The target is a bacterial DUF4253 domain-containing protein.

Target sequence: MKVPTKNPYEVLGYFGMGGYNDCPLPAEQIAVAKYWYEKHGAVPAVITYDEIEFYVEKPVQTFEEAKKLAVEHYAFCYDIVDQCYGTFEKLADGLYKNIQWYFWWD

Starting minibinder sequence: QKKRLSLSEEEKEEILKMLKKSYENSKSEEEFIEYLERLFKKLKFSSNKDKRFEFVINFGMDKEVAYIFFKNYIKSIFQ

In silico complex, binder last:
């Protein structure tokens, strides 16, 4: 369920997910999510103890933009490359025009 | 299970300490980004051509977000 708020990215502060391995702290999650909200209209849609999914209003429309976004995603959650997609290019292909972003920490 | 490390623990700690100091002491976004570019060049991160992480400061990324991304990037590099 979406959490309707004036600042949707702030919902991450209420759940407090992570706190282990290389998962960013909740305050860091909020700062990054605010940046992505402003650029892409990305809002947290699903939060579990080890997963965050975003719904994305303004998905990247070019592969070059997707490659730049993939670098940011890796910096936020390296497991999606190192344990899932395998390469930055495959992650970028998955982000291209995609209205859903998925993060998972091992 | 422990995460992979891309740098020695001593090197990682030193880099993270310098990054934090630069973040706290820089007076502008431009000053901090200039530091990040120099740090990246000095570290010469290259583990594999196909998997090399290429960090690019994107438009709209402020000082705080750049710090978070670089810090997490450094933490994610394993030996």
């Amino acid at each position: 369920m979406k959490v309707p708020t004036k600042n949707p990215y702030e919902v991450l502060g209420y759940f407090g997910m992570g706190g282990y391995n290389d998962c960013p702290l909740p305050a860091e999650q909020i700062a990054v999510a605010k940046y992505w909200y402003e650029k892409h209209g990305a809002v947290p849609a699903v939060i579990t103890y080890d997963e965050i999914e975003f719904y994305v209003e303004k998905p990247v429309q070019t592969f070059e933009e997707a490659k730049k976004l993939a670098v940011e995603h890796y910096a936020f959650c390296y497991d999606i490359v190192d344990q899932c997609y395998g390469t930055f290019e495959k992650l970028a292909d998955g982000l291209y025009k995609n209205i859903q972003w998925y993060f998972w920490w091992d | 299970q422990k995460k992979r490390l891309s740098l020695s623990e001593e090197e990682k700690e030193e880099i993270l300490k310098m990054l934090k100091k630069s973040y706290e002491n820089s007076k502008s976004e431009e000053e901090f980004i200039e530091y990040l570019e120099r740090l990246f060049k000095k570290l010469k991160f290259s583990s594999n051509k196909d998997k090399r992480f290429e960090f690019v400061i994107n438009f709209g990324m402020d000082k705080e977000v750049a710090y978070i991304f670089f810090k997490n990037y450094i933490k994610s590099i394993f030996q």

All the structures and binding effects described here were computed, and none was measured.

Next to the starting design, which served as the first reference, the I68V+S76D mutant was predicted to bind worse. Both positions lay on the binder's fourth helix, where I68 had rested against target E28 and S76 against target Y78. The mutant could not be placed reliably on the target. Valine shortened one side chain and aspartate brought a charge to an aromatic contact, so either could have been responsible.

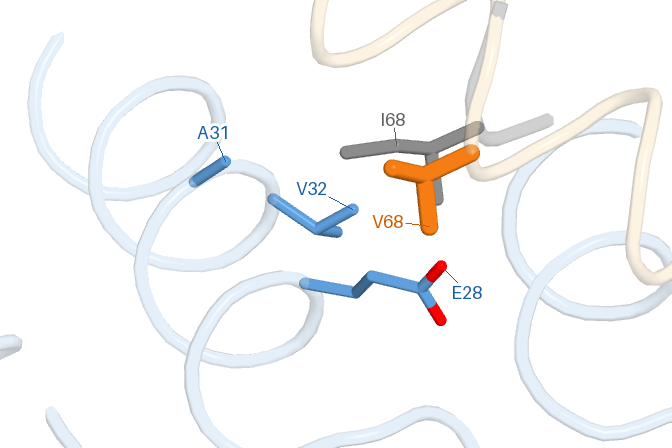
I68V near target E28, A31 and V32, with the mutant laid onto the earlier pose, the old side chain in gray, the new one in orange and target residues in blue. Each close-up shows one of several predicted models, with close polar atoms joined by dashes; only those that persist from model to model count as bonds in the text.

With N58Y in place, the binder appeared to underperform the reference in the predictions. N58, on the third helix, had made a hydrogen bond to target E72, and with tyrosine there no convincing complex emerged. The ring probably held its hydroxyl too far out to replace the short amide.

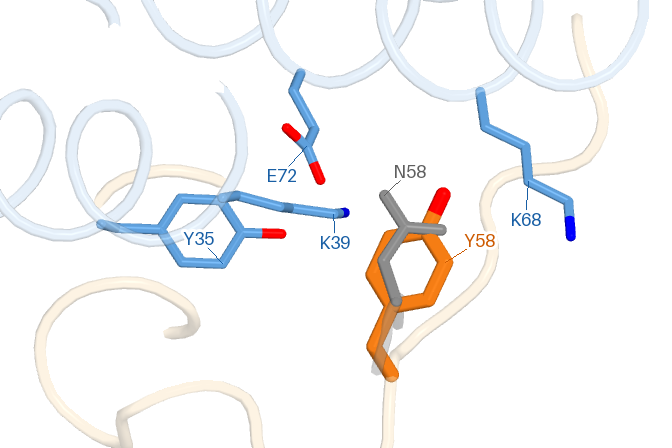
N58Y with target Y35, K39, K68 and E72.

Relative to the reference, Y73L+S76A gave a better predicted binder. On the fourth helix, Y73 had touched target Y74, whereas leucine reached both Y74 and A75. Alanine at 76 kept the serine's contact with target Y78 and added Y74, and binder Q79 gained a hydrogen bond to Y78. Nonpolar side chains seemed to suit this tyrosine-lined surface, although the two contributions could not be separated. This mutant became the reference.

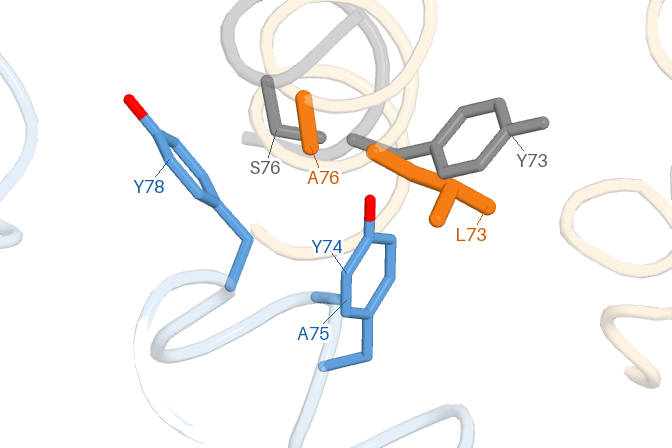
Y73L+S76A with target Y74, A75 and Y78.

For the I68M mutant, predicted affinity declined sharply. I68 now lay against both E28 and V32 of the target, and methionine left the binding mode uncertain. Hydrophobicity alone was evidently not enough, and the site may have needed the particular shape of isoleucine, which is branched and less flexible.

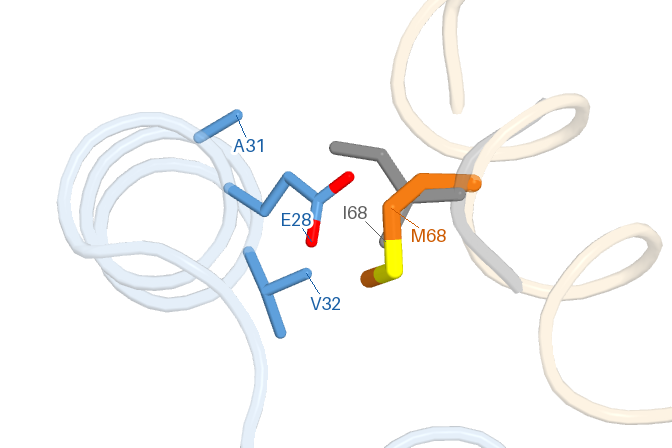
I68M with target E28, A31 and V32.

The S47K+F55V mutant was predicted to bind less well than the reference. Loop position 47 had no lasting contact with the target as either serine or lysine. F55, on the third helix, had leaned on target V71, and the shorter valine lost that contact. This was the more obvious explanation, though an effect of the lysine could not be excluded.

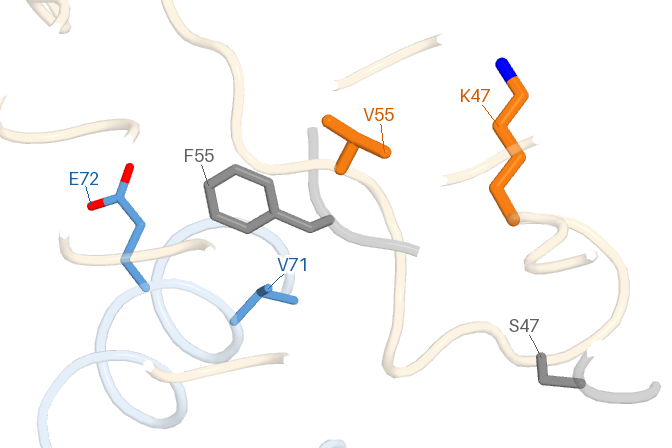
S47K+F55V with target V71 and E72.

With N72E in place, the modelled binder fell far behind the reference. Binder N72, on the fourth helix, had sat against target A75 and hydrogen-bonded to its backbone. The mutant yielded no dependable pose. Glutamate cannot donate a hydrogen bond to a backbone carbonyl, and it would also have put a negative charge in the neighborhood of target D22 and E28.

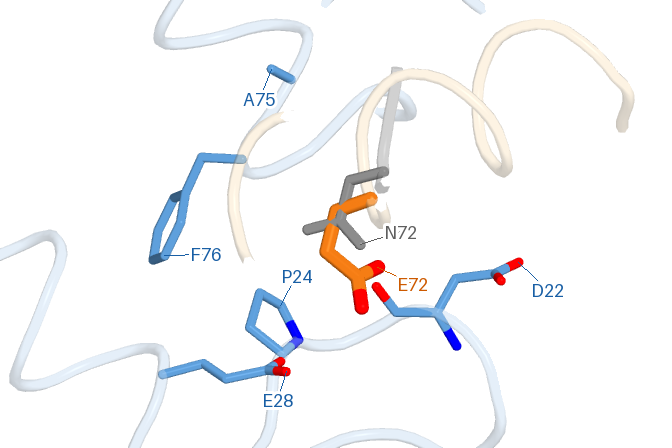
N72E laid onto the earlier pose, with target D22, P24, E28, A75 and F76.

F69Y made the design a much poorer predicted binder. F69 projected from the fourth helix into a pocket formed by target V32, Y35, W36, E72 and A75, and adding just a hydroxyl left no well-defined complex. The pocket probably had little room at the tip of the ring, and no good way to repay the cost of burying a polar group.

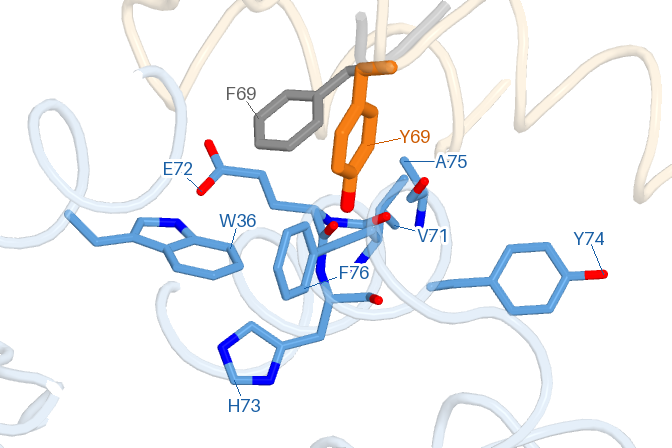
F69Y laid onto the earlier pose, with target residues including W36, E72, A75 and F76.

For E64V, the computed affinity dropped steeply. Binder E64, early in the fourth helix, had touched target A31, and the valine mutant could not be docked with any certainty. So modest a contact hardly explained the result. Glutamate is generally favorable near the start of a helix and valine is not, so the cost may have lain within the binder.

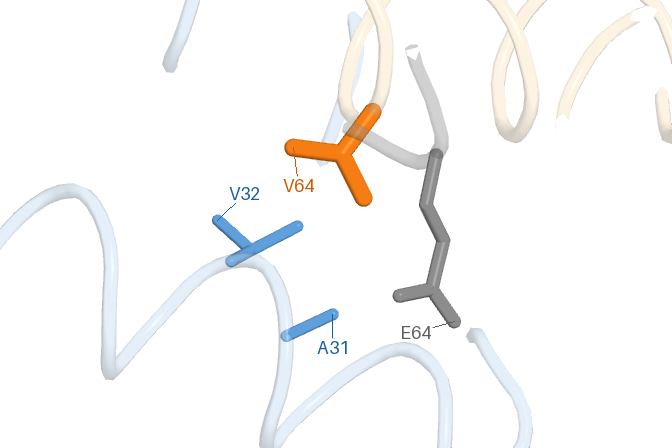
E64V with target A31 and V32.

Next to the reference, the V65L mutant was predicted to bind far worse. V65, also on the fourth helix, had fitted against target A31 and Y35, and with leucine the model found no trustworthy arrangement. The chemistry was nearly unchanged, which suggested a problem of size, with the longer side chain holding the two helices apart.

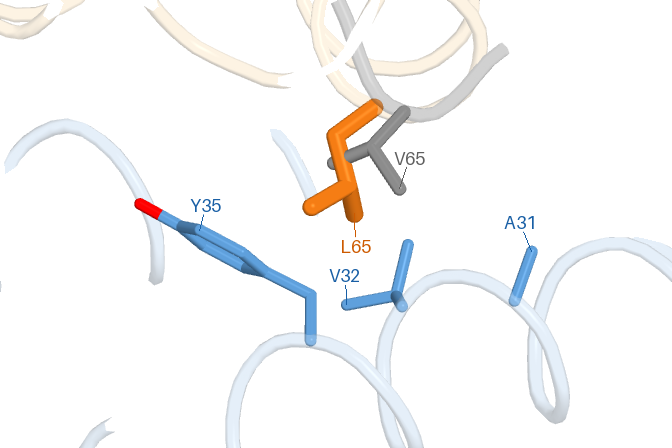
V65L laid onto the earlier pose, with target A31, V32 and Y35.

With N72K in place, the binder was predicted to roughly match the reference. Lysine kept the contact with target A75 but hydrogen-bonded to the backbone of D22 instead. It also lay against target Y78 and made a hydrogen bond to it through its own backbone. Elsewhere, binder L73 reached target V71, while Q79 lost a hydrogen bond to target D82. Taken with N72E, this suggested that the position could accept a longer side chain if it offered a donor and no negative charge. The reference kept its asparagine.

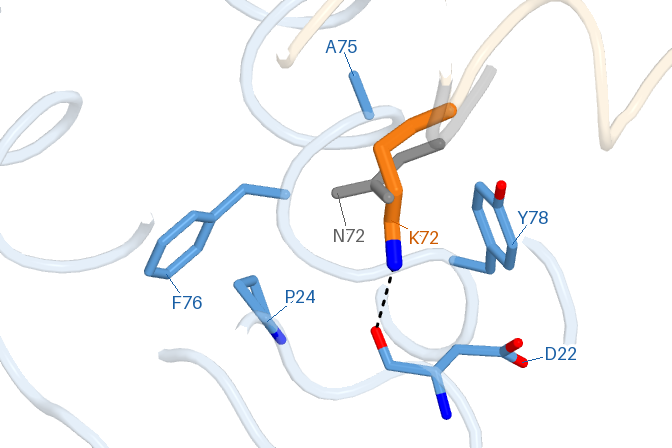
N72K with target D22, P24, A75, F76 and Y78.

Relative to the reference, G60D improved predicted binding. The glycine, in the loop between the third and fourth helices, had only grazed target Y35. Aspartate brushed both Y35 and target K39, and a carboxylate near that lysine was plausibly favorable, although the contact in this model was light. The substitution was carried forward.

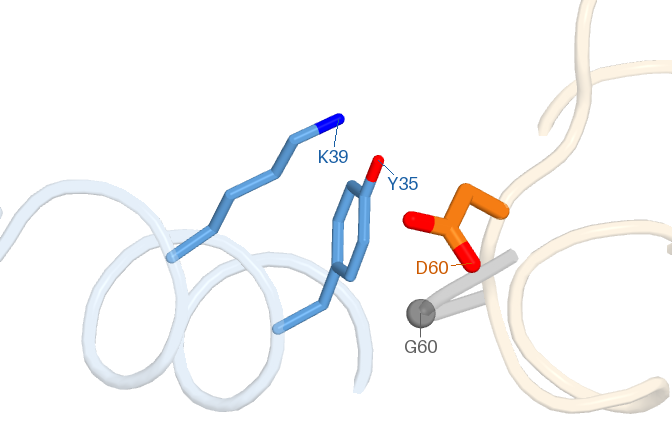
G60D with target Y35 and K39.

For the R52I mutant, predicted affinity rose. The arginine, on the third helix, had found no consistent partner on the target, whereas isoleucine settled against target Y74 and F88. Covering these rings with a compact hydrophobic group apparently outweighed the loss of close packing between binder N72 and target A75. This became the new reference.

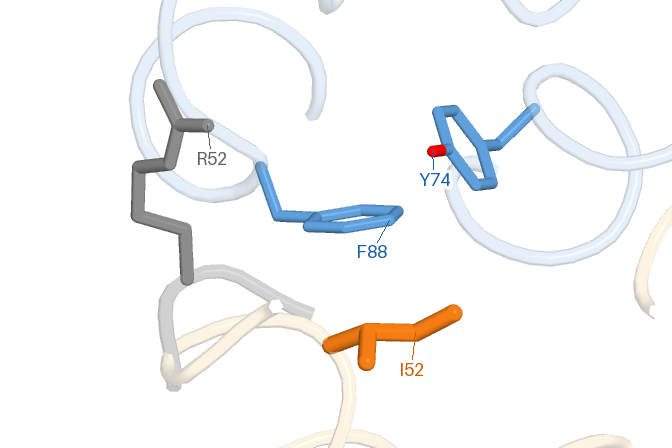
R52I with target Y74 and F88, the old binder laid onto the new pose.

The L39I mutant was predicted to bind better than the reference. Binder position 39, on the second helix, stayed clear of the target with either side chain. Even so, binder N48 gained a contact with target F88 and F55 with target E72, while I57 left target V71 and Q79 lost its hydrogen bond to Y78. Repacking within the binder may have adjusted the binding face, but the contacts did not establish a cause. L39I was retained.

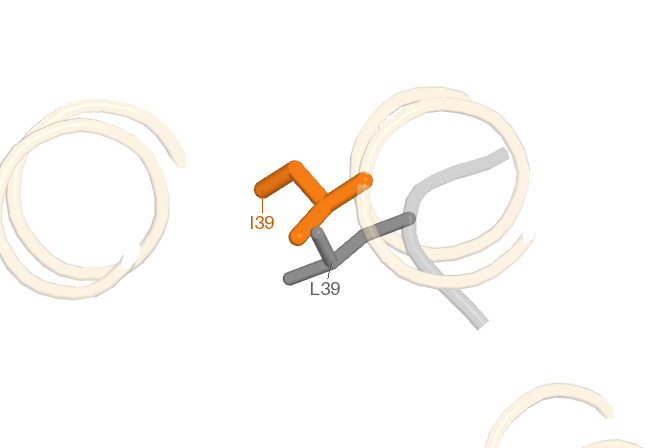
L39I, with the old binder laid onto the new pose and no target residue near enough to be drawn.

With F55T in place, the binder was expected to underperform the reference by a wide margin. The phenylalanine had covered target V71 and E72, while threonine touched target K68 and V71. Binder N58 gained a hydrogen bond to target Y35 and E64 touched A31, but N48 left target F88. Binder D60 lost the salt bridge it had by now formed with target K39, though it also escaped the like charge of E72. As with the earlier mutant containing F55V, a small branched residue seemed an inadequate replacement for the ring.

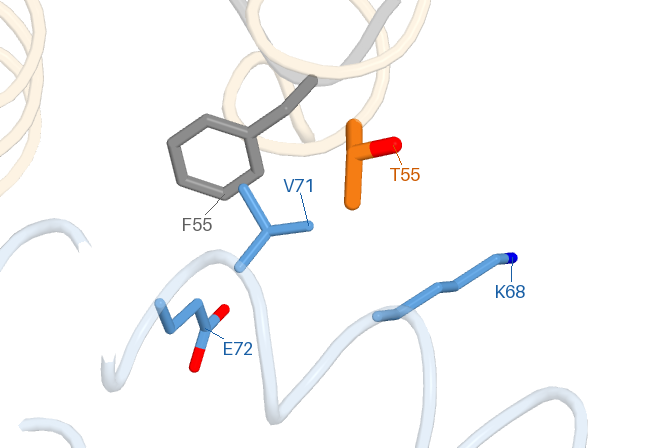
F55T with target K68, V71 and E72.

K3Y turned the design into a far weaker predicted binder. The lysine, on the first helix, had not engaged the target. Tyrosine reached target F88, but the binder shifted as a whole. Although its N72 regained packing against target A75, D60 moved away from target K39 and E72, losing the salt bridge, and binder K75 came off target D22. The new aromatic contact seemed to have come at the expense of a better overall fit.

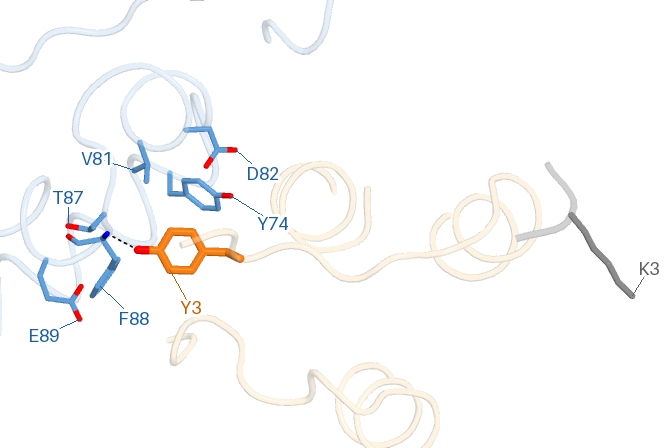
K3Y with target residues including Y74, D82, F88 and E89, the old binder laid onto the new pose.

For K12I, the modelled affinity fell a long way. Neither side chain at this first-helix position maintained contact with the target, yet the pose moved again. Binder N48 parted from target F88, F55 from target E72, and D60 from its salt-bridge partner, target K39. The effect was presumably indirect, perhaps through altered packing of the binder's own helices.

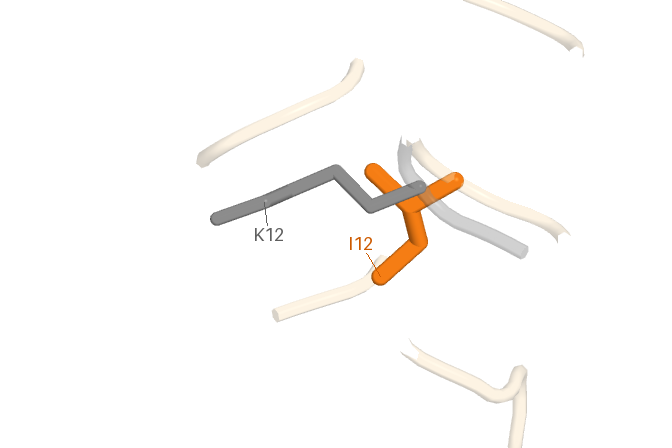
K12I, with no target residue close enough to appear.

Next to the reference, the L7V mutant was predicted to bind more weakly. This first-helix position was off the interface before and after, so the contacts offered no explanation. Valine is smaller and a poorer helix former than leucine, and it may have supported the fold less well.

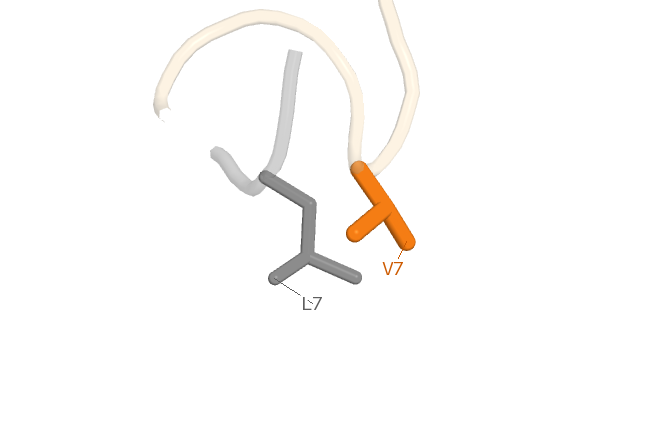
L7V, with no target residue within drawing distance.

With F59A in place, the binder fell well short of the reference in the predictions. F59 lay in the loop after the third helix and, like the alanine, made no persistent contact with the target. Its neighbor D60 nevertheless drew away from target K39 and E72, breaking the salt bridge, and N48 lost target F88, while binder E64 picked up target A31. The ring may have braced the loop against the rest of the binder.

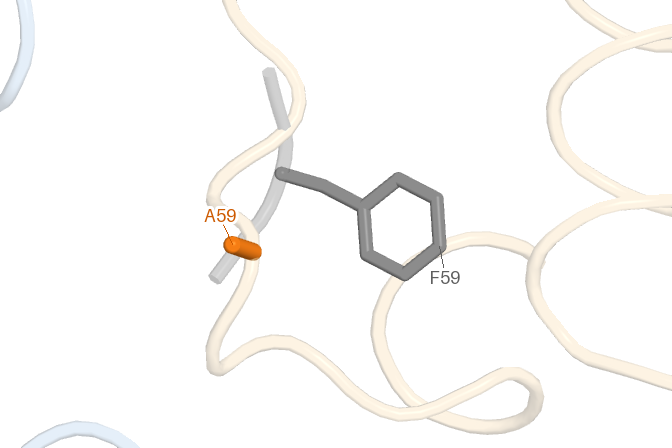
F59A, with the old binder laid onto the new pose and no target residue nearby to draw.

The best design overall carried L39I+R52I+G60D+Y73L+S76A. It was predicted to bind far better than the starting design, and its interface was modelled with confidence.

Final sequence: QKKRLSLSEEEKEEILKMLKKSYENSKSEEEFIEYLERIFKKLKFSSNKDKIFEFVINFDMDKEVAYIFFKNLIKAIFQ

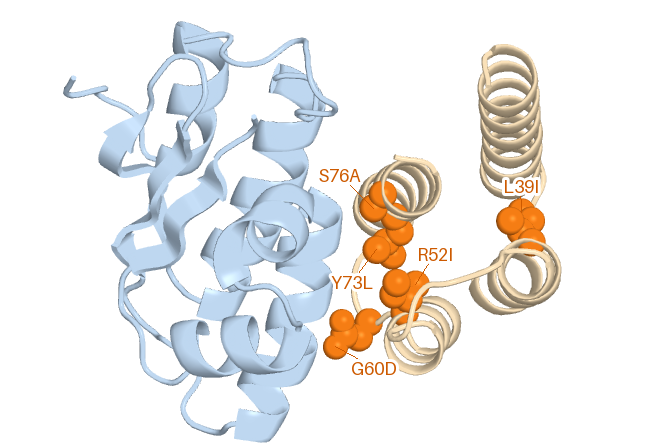
The final complex, with the target in pale blue, the binder in pale orange and the side chains that differ from the start as orange spheres.

The predictions favored a binder that laid its fourth helix closely against the target's helices. At the center, binder F69 filled the pocket of target V32, Y35, W36, E72 and A75, flanked by V65 against A31, V32 and Y35 and by I68 against E28 and V32. These positions appeared to need phenylalanine, valine and isoleucine quite specifically, since even conservative replacements were costly. Further along, the pair of leucine at 73 and alanine at 76 suited target Y74, A75 and Y78. On the third helix, the models preferred a large ring at 55 over target V71 and E72, and a hydrophobic residue at 52 against target F88.

Around this core, they favored aspartate at binder 60 opposite target K39, despite the nearby target E72, and a hydrogen-bond donor, asparagine or lysine, at binder 72. The final model also paired binder K71 with target E28 and Q79 with target D82, and set M61 against target Y35, though none of these binder residues was varied.

The changes to avoid, by these predictions, were a negative charge at binder 72, a hydroxyl on the ring at 69, extra bulk at 58 or 65, valine at 64, and a new peripheral contact that displaced the binder, as tyrosine at 3 did. Binder L7, K12 and F59 were also best preserved and isoleucine was preferred at 39, probably because these residues helped position the ones that met the target.